# Side-chain changes in a minibinder against a Deinococcus PqqD family protein

The starting design is a helical minibinder of 90 residues, set against a PqqD family protein from Deinococcus.

Target: MTRRCLRGASIVCGMDTKMIWTTTPEVMATELPDAVVILDEGGEMYQLSGVARAIWLALPADLETLTATVTAQFEVGVQAAQADISAFLSEMTQKGLLTQSG

Starting design: QNFFKDQILASEEIIEVWKEKGFDEASEKAKNIMTFEERKEFTLDVLKENVSEEDYKKFKKIIDSLDPNDEEKSFLVFVIIFEIMEQLLQ

In silico complex, binder last:
């Protein structure tokens, strides 16, 4: 039984599934057979391969969708995938390549 | 006209090396293709005629941010800009 104890406590439990990660409009990217290449506004170049490439190509998406995408294509466990995807999304957001909305 | 076609073909060759051999080898091949100034002028001219004014401004901002002294990396950025433009036109 979910009891409403404090404002926001029950809402926090469900809000992570609605967070959508999106590529930043100012970056430009192109897909190559085994990579995605990203250019930011400062001329920095990023090359994504493997799992990172699969994540980028699945955007916009929430963590649940990205986890399903990764576990369907790669031999990784769900909990490990979620942790790695969350860290990757955080790093890319910190670099200004992704935004999140929820 | 022939100069511009040769530069486009060189860019396509670098992209093919990138696809087949990876970034490090593409970077090595790019070292001796064009000067930064030649590539910048050519690329801006082509972009201005082929993409929207909004996209041109984005590309120009990226190009203006490049370090002319890092010619290998800057040249690869120009090559990627052509690849992106080609995808936008499709």

The binder lies across the target's strands. Its helix 5 lays V77, I80 and I84 over a largely nonpolar patch formed by target M28, T30, V37, L39 and M45. Helix 4 brings F59 and I62 to target M28, while W18 of helix 1 meets target L32, V37, M45 and Q47. Binder K61 and K73 form salt bridges with target E41 and E44.

All structures and effects on binding described here come from prediction, not from the laboratory. Each round modifies the incumbent, the best design so far.

## Round 1: E25K

Binder E25, in helix 2, has no lasting contact with the target. Reversing its charge appears highly beneficial to predicted binding, and E25K is carried forward.

K25 makes no lasting contact either, but the pose shifts. Binder W18 gives up target V37, M45 and Q47, while F3 and F4 of the N-terminal loop reach target V51, and F3 also meets D84. Long-range attraction to an acidic target face may contribute, but no direct contact explains the shift.

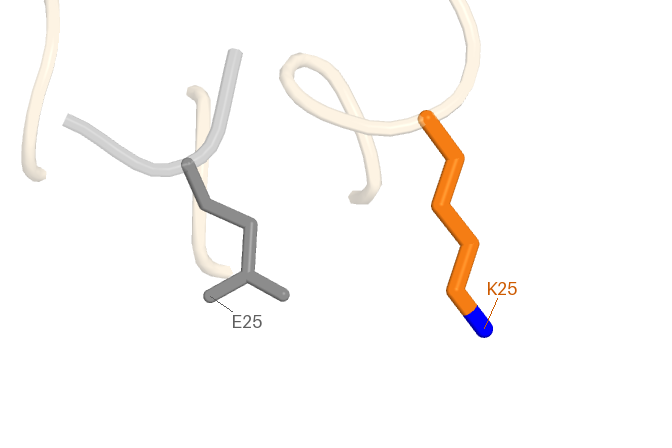
E25K, with the old binder overlaid on the new pose and no target residue near enough to draw; close-ups show old side chains gray, new ones orange and target residues blue. Each close-up shows one of several predicted models, with close polar atoms joined by dashes; the discussion ignores those that don't recur across predictions.

## Round 2: L9M, F59H and L76K

Binder L9 pairs its backbone with target Q47, F59 rests against target M28, and L76 against target M45. Per the model, the combination probably impairs recognition severely and is not kept.

No reliable pose emerges. Two nonpolar partners of target methionines become polar or charged, a plausible cost, though no single change can be blamed.

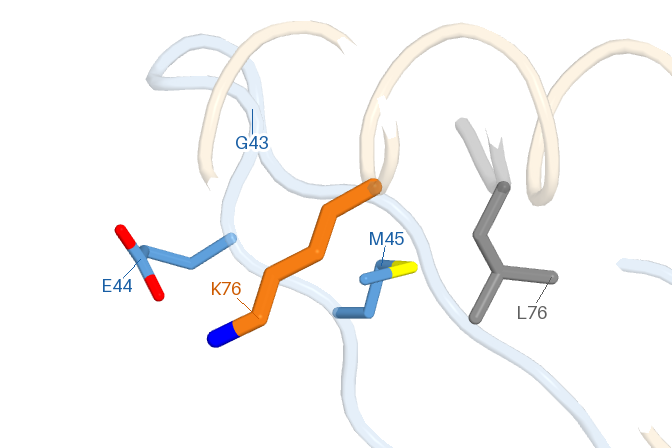
L76K overlaid on the earlier pose, beside target G43, E44 and M45.

## Round 3: Q1A, D55E and K58V

Binder Q1 grazes target D84. In helix 4, D55 grazes target M28, while K58 lies against M28 and hydrogen-bonds to the backbone of target P25. For predicted binding, the set is detrimental, and the incumbent stays.

A1 still grazes D84, but E55 has no lasting contact. V58 keeps M28 yet cannot donate lysine's hydrogen bond, which may account for part of the loss.

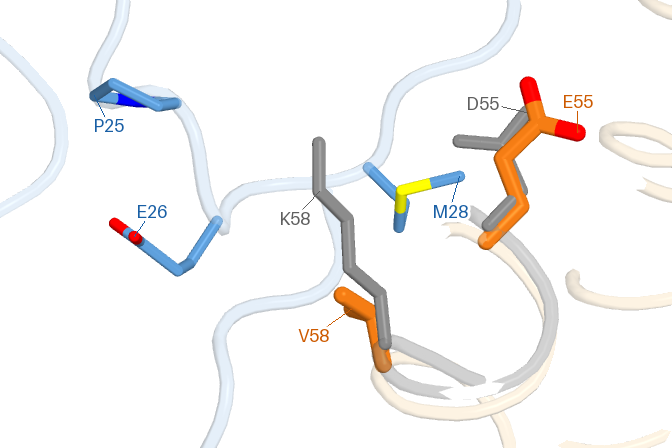
K58V and D55E near target P25, E26 and M28.

## Round 4: F3R and K58V

Binder F3 nestles among target V51, V76, A81 and D84, and K58 contacts target P25 and M28. The pair appears to impair modelled binding greatly and is dropped.

The model finds no dependable pose. Since a pose survives K58V in round 3, suspicion falls on F3R, which brings a charge to a mostly nonpolar site.

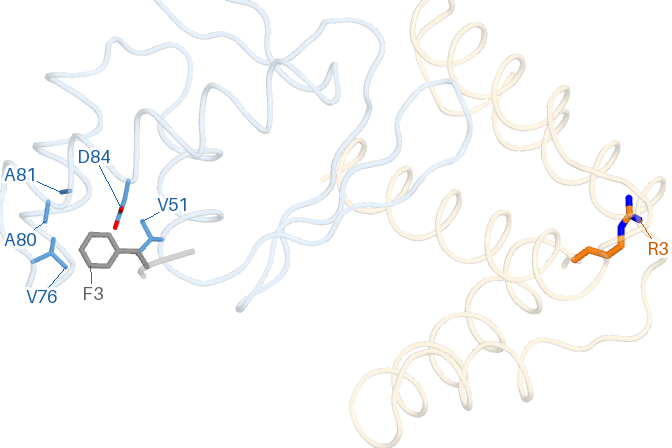
F3R overlaid on the earlier pose, among target V51, V76, A81 and D84.

## Round 5: V77A

Binder V77, in helix 5, touches target L39 and M45. Shortening it appears strongly detrimental to predicted binding, so valine stays.

A77 reaches only M45, and binder F3, L9 and S11 also lose contacts. Valine's two methyl groups probably fill a space that alanine leaves open.

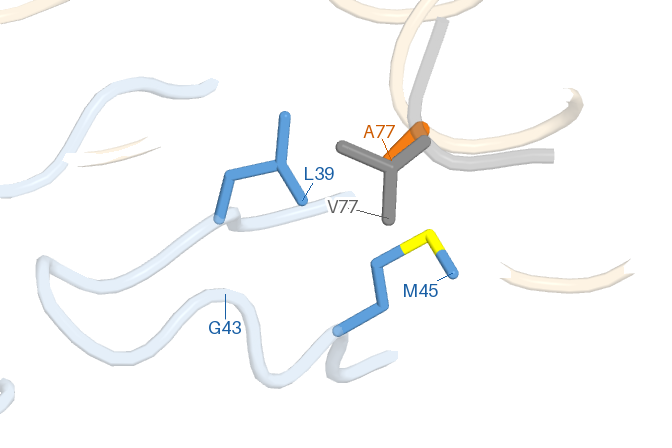
V77A beside target L39, G43 and M45.

## Round 6: D6E, I15V and V77I

Binder D6 and I15 only brush target S49 and M45, respectively, while V77 meets L39 and M45. Per the model, these changes probably impair recognition severely and are discarded.

Each adds or removes just one carbon, yet no credible pose remains. Crowding at position 77 is possible, but its effect cannot be separated from the others.

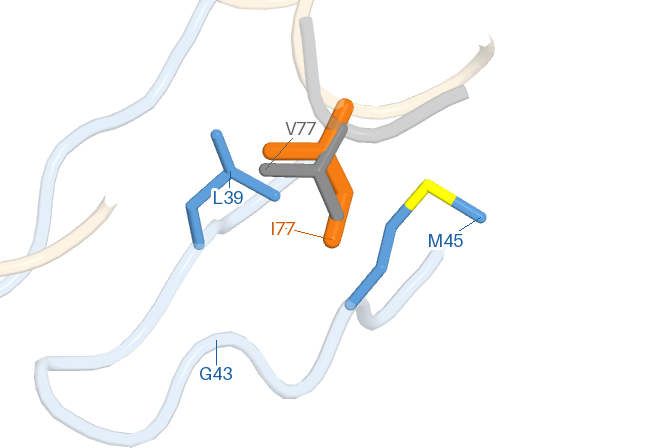
V77I beside target L39, G43 and M45.

## Round 7: D6Y, K58F and E83Y

Binder D6 and E83 lightly touch target S49 and T30, respectively, and K58 bonds to the target P25 backbone. For predicted binding, the trio is very detrimental, leaving the incumbent in place.

The complex is not modelled with confidence. Phenylalanine cannot supply the bond to P25, and three aromatic rings may be hard to accommodate where charged side chains stood.

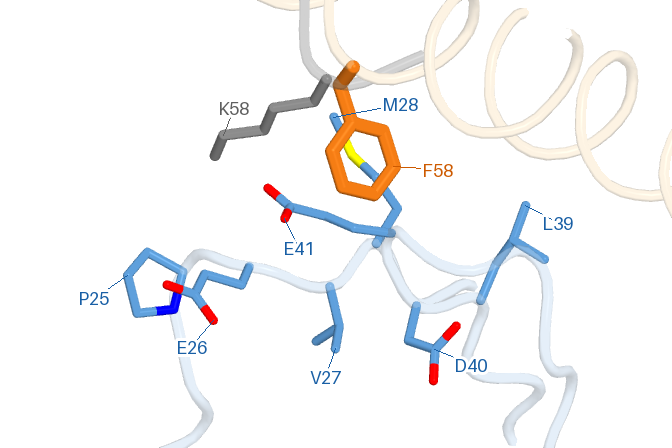
K58F near target P25, E26, M28 and E41.

## Round 8: I80S

Binder I80, in helix 5, spans target V37, L39 and M45. Serine here appears to impair computed binding greatly and is not adopted.

S80 retains only V37, and the pose shifts. Binder W18 moves to target L32, P33 and D34, while F3 and F4 leave target V51. A small polar side chain probably cannot cover this hydrophobic patch.

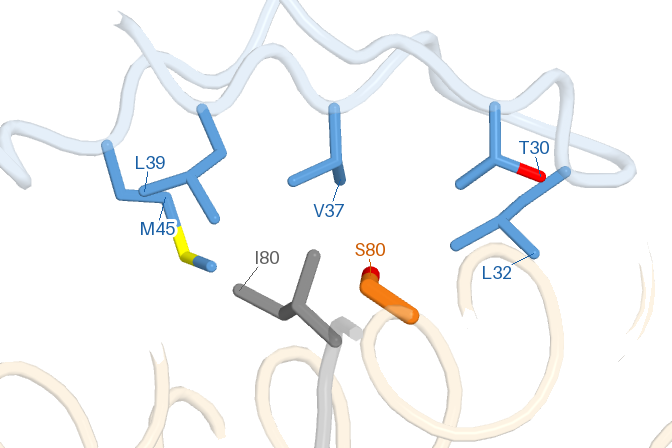
I80S facing target V37, L39 and M45.

## Round 9: Q1Y, F59V and Q87H

Binder Q1 skims target D84, F59 contacts target M28, and Q87 hydrogen-bonds to target T30 and the E31 backbone. The combination appears highly detrimental to predicted binding and is set aside.

No trustworthy pose results. Valine offers M28 less surface, and histidine may not reproduce glutamine's bonding geometry; either could contribute.

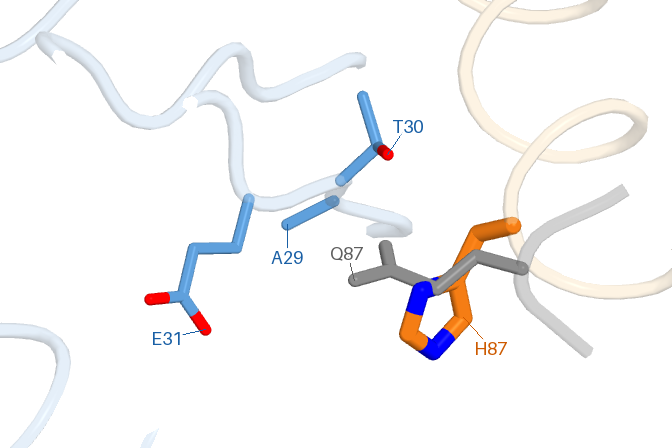
Q87H overlaid on the earlier pose, beside target A29, T30 and E31.

## Round 10: Q7L and F59L

Binder Q7 runs along target S49 to V51, pairing backbones with S49 and hydrogen-bonding to the backbone of V51 and A52. Binder F59 meets target M28. Per the model, the pair probably impairs recognition severely, so neither is kept.

The pose becomes uncertain. Leucine lacks the amide that bonds to V51 and A52, a likely cost, although losing the ring at position 59 may also matter.

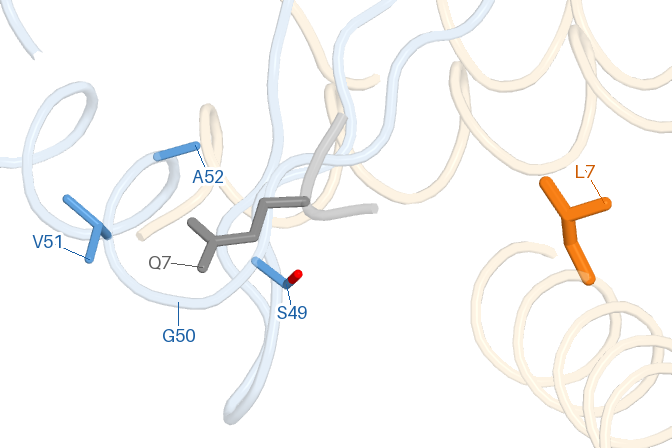
Q7L overlaid on the earlier pose, beside target S49, G50, V51 and A52.

## Round 11: I62K

Binder I62, in helix 4, lies against target M28 and E41. For predicted binding, lysine here is very detrimental, and isoleucine remains.

No convincing pose is found. Although E41 offers an opposite charge, the site probably needs a compact hydrophobic group against M28, and binder K61 already pairs with that glutamate.

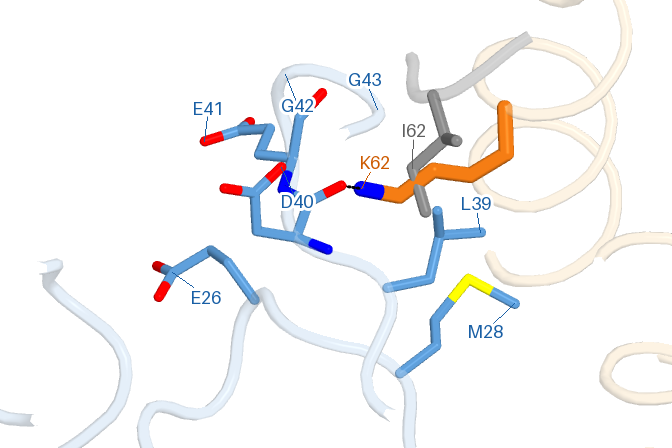
I62K near target M28, L39, D40 and E41.

## Round 12: I81L

Binder I81, in helix 5, makes only glancing contact with target L39. Moving its branch point appears to impair modelled binding greatly, and the change is dropped.

The variant has no reliable pose. So light a contact does not explain this; leucine's shape may disturb the binder's own packing.

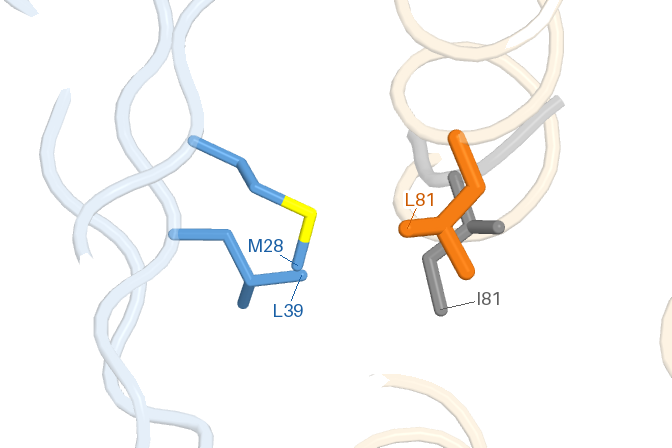
I81L near target M28 and L39.

## Round 13: I14L, I15L and I84V

In helix 1, binder I14 contacts target M45, Y46 and Q47, and I15 brushes M45. Binder I84 covers target M28, A29, T30 and L39. The set appears strongly detrimental to predicted binding and is not retained.

The model cannot place this binder with confidence. All three positions remain hydrophobic, suggesting that shape matters at one or more of them.

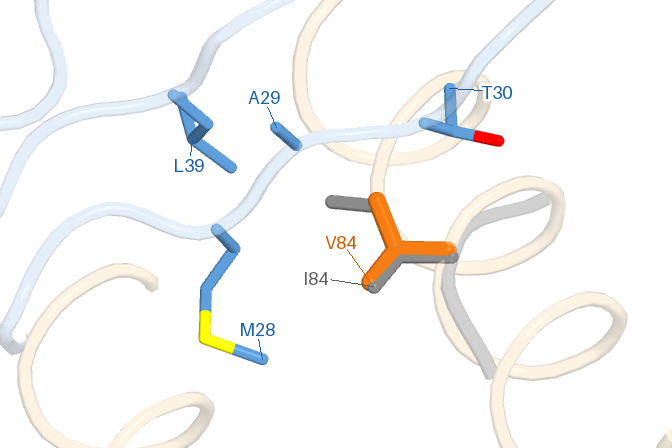
I84V against target M28, A29, T30 and L39.

## Round 14: L9Y and W18K

Binder L9 lies against target Q47 and pairs with its backbone, while W18 now only skims that residue. Per the model, the pair probably enhances recognition, and both changes enter the incumbent.

Y9 keeps the backbone bond but not the packing, K18 has no lasting contact, and binder F3 gains target V70. Replacing a little-used tryptophan may favor the pose that engages the N-terminal loop, but neither change is isolated.

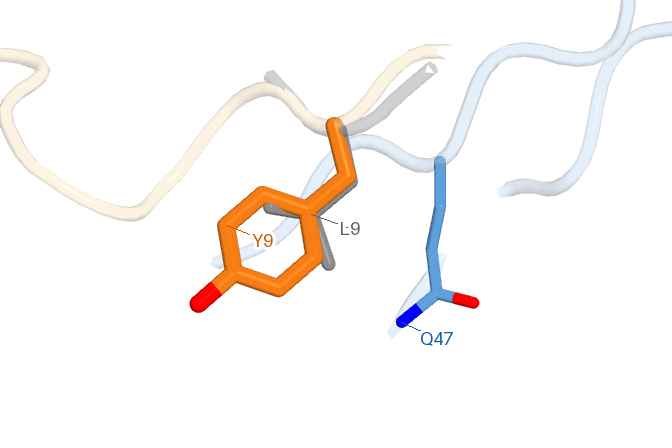
L9Y beside target Q47.

## Round 15: S11V, I62Q and V77Y

Binder S11 hydrogen-bonds to target E44 and the M45 backbone. Binder I62 meets target M28 and E41, and V77 meets L39 and M45. For predicted binding, the combination is very detrimental and is discarded.

No dependable pose remains. Each change has a plausible cost: a lost hydroxyl at 11, polarity at 62 and much greater bulk at 77.

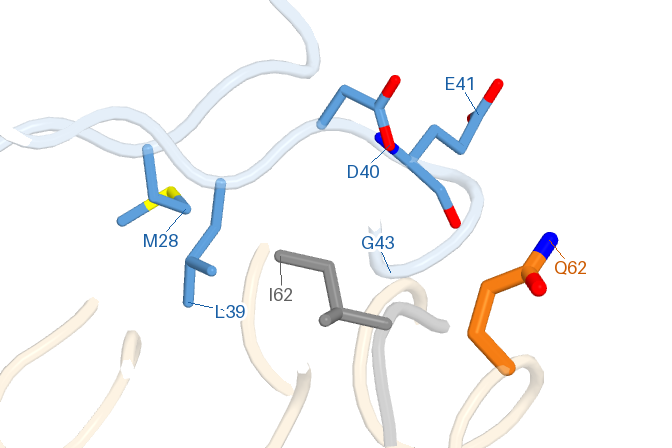
I62Q overlaid on the earlier pose, near target M28, L39 and E41.

## Round 16: I14V

Binder I14 reaches across target M45, Y46 and Q47. Trimming it by one carbon appears to impair computed binding, so isoleucine stays.

V14 holds only Y46. The extra carbon probably lets isoleucine cover more of this strand.

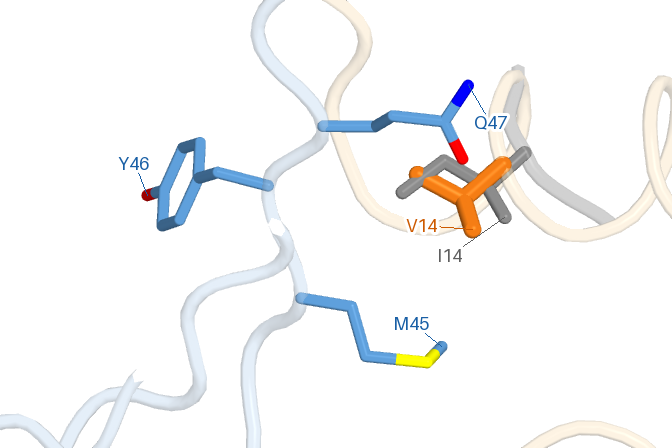
I14V against target M45, Y46 and Q47.

## Round 17: Q1N, Y9L and A10G

Binder Q1 has no lasting target contact, Y9 pairs backbones with target Q47, and A10 rests against target Y46. Together the changes appear beneficial to predicted binding, and all are carried forward.

N1 remains free, the restored L9 keeps the backbone bond, and G10 just brushes M45 and Y46. Binder D55 gains target M28, and I62 gains L39. Glycine may relax the loop and let helix 4 settle, though the credit cannot be assigned.

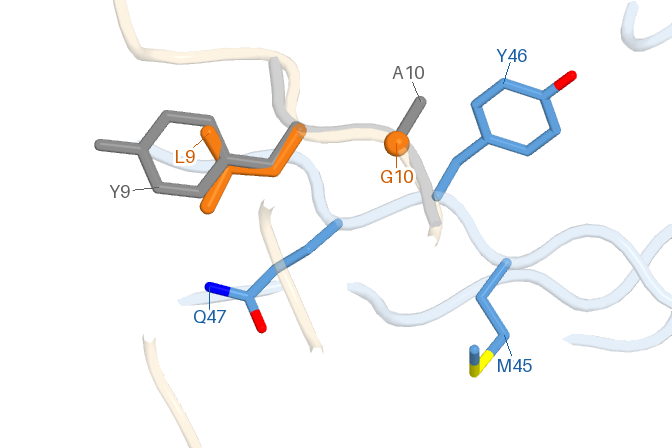
Y9L and A10G along target M45, Y46 and Q47.

## Round 18: I14V, E71D and V77A

Binder I14 contacts target M45 to Q47, E71 has no lasting partner, and V77 meets target L39 and M45. Per the model, the set probably impairs recognition, and the incumbent stands.

V14 keeps M45 and Q47 but loses Y46, A77 merely grazes L39, and D71 remains free. Binder I15, D55 and I84 also lose contacts. Thinner packing is the likely cause, as in rounds 5 and 16, although this decline is milder than that for V77A alone.

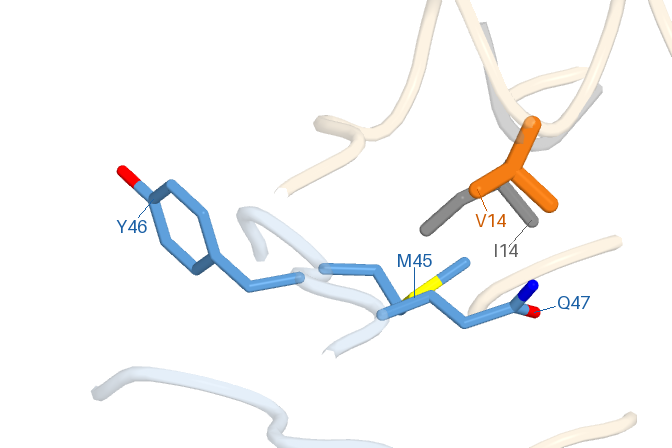
I14V beside target M45, Y46 and Q47.

## What the target asks of a binder

The best design comes from round 17 and carries Q1N, A10G, W18K and E25K. Its interface is modelled with confidence, and its predicted binding is far better than the starting design's.

Final design: NNFFKDQILGSEEIIEVKKEKGFDKASEKAKNIMTFEERKEFTLDVLKENVSEEDYKKFKKIIDSLDPNDEEKSFLVFVIIFEIMEQLLQ

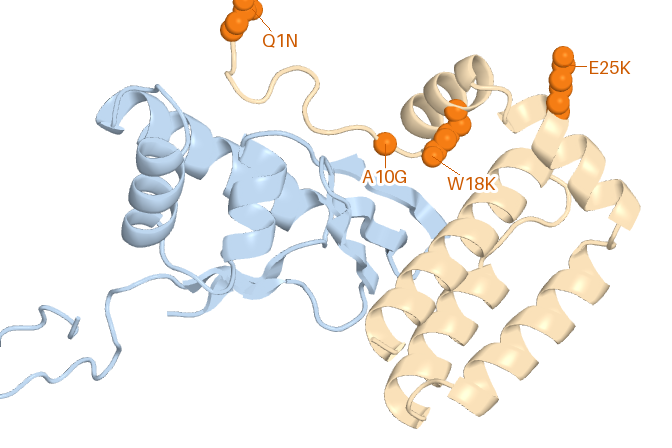
The final complex, with the target pale blue, the binder pale orange and side chains that differ from the start as orange spheres.

The predictions favor a closely fitted hydrophobic surface over target M28, V37, L39 and M45, supplied by binder F59, I62, L76, V77, I80, I81 and I84, with I14 alongside. Single changes support isoleucine at 14, 62, 80 and 81 and valine at 77.

The favored pose also places binder F3 and F4 against the target helices around V51 and D84, and pairs the backbones of Q7, L9 and S11 with target S49, Q47 and M45. Hydrogen-bonding side chains at 7, 11, 58, 65 and 87 line the edges, with K61 and K73 facing target E41 and E44. These roles rest on modelled contacts and, at most, grouped changes.

The predicted gains come from positions with little side-chain contact, including lysines at 18 and 25. The predictions argue against shrinking the central hydrophobic residues, making them polar or charged, or assuming that leucine and valine can stand in for isoleucine.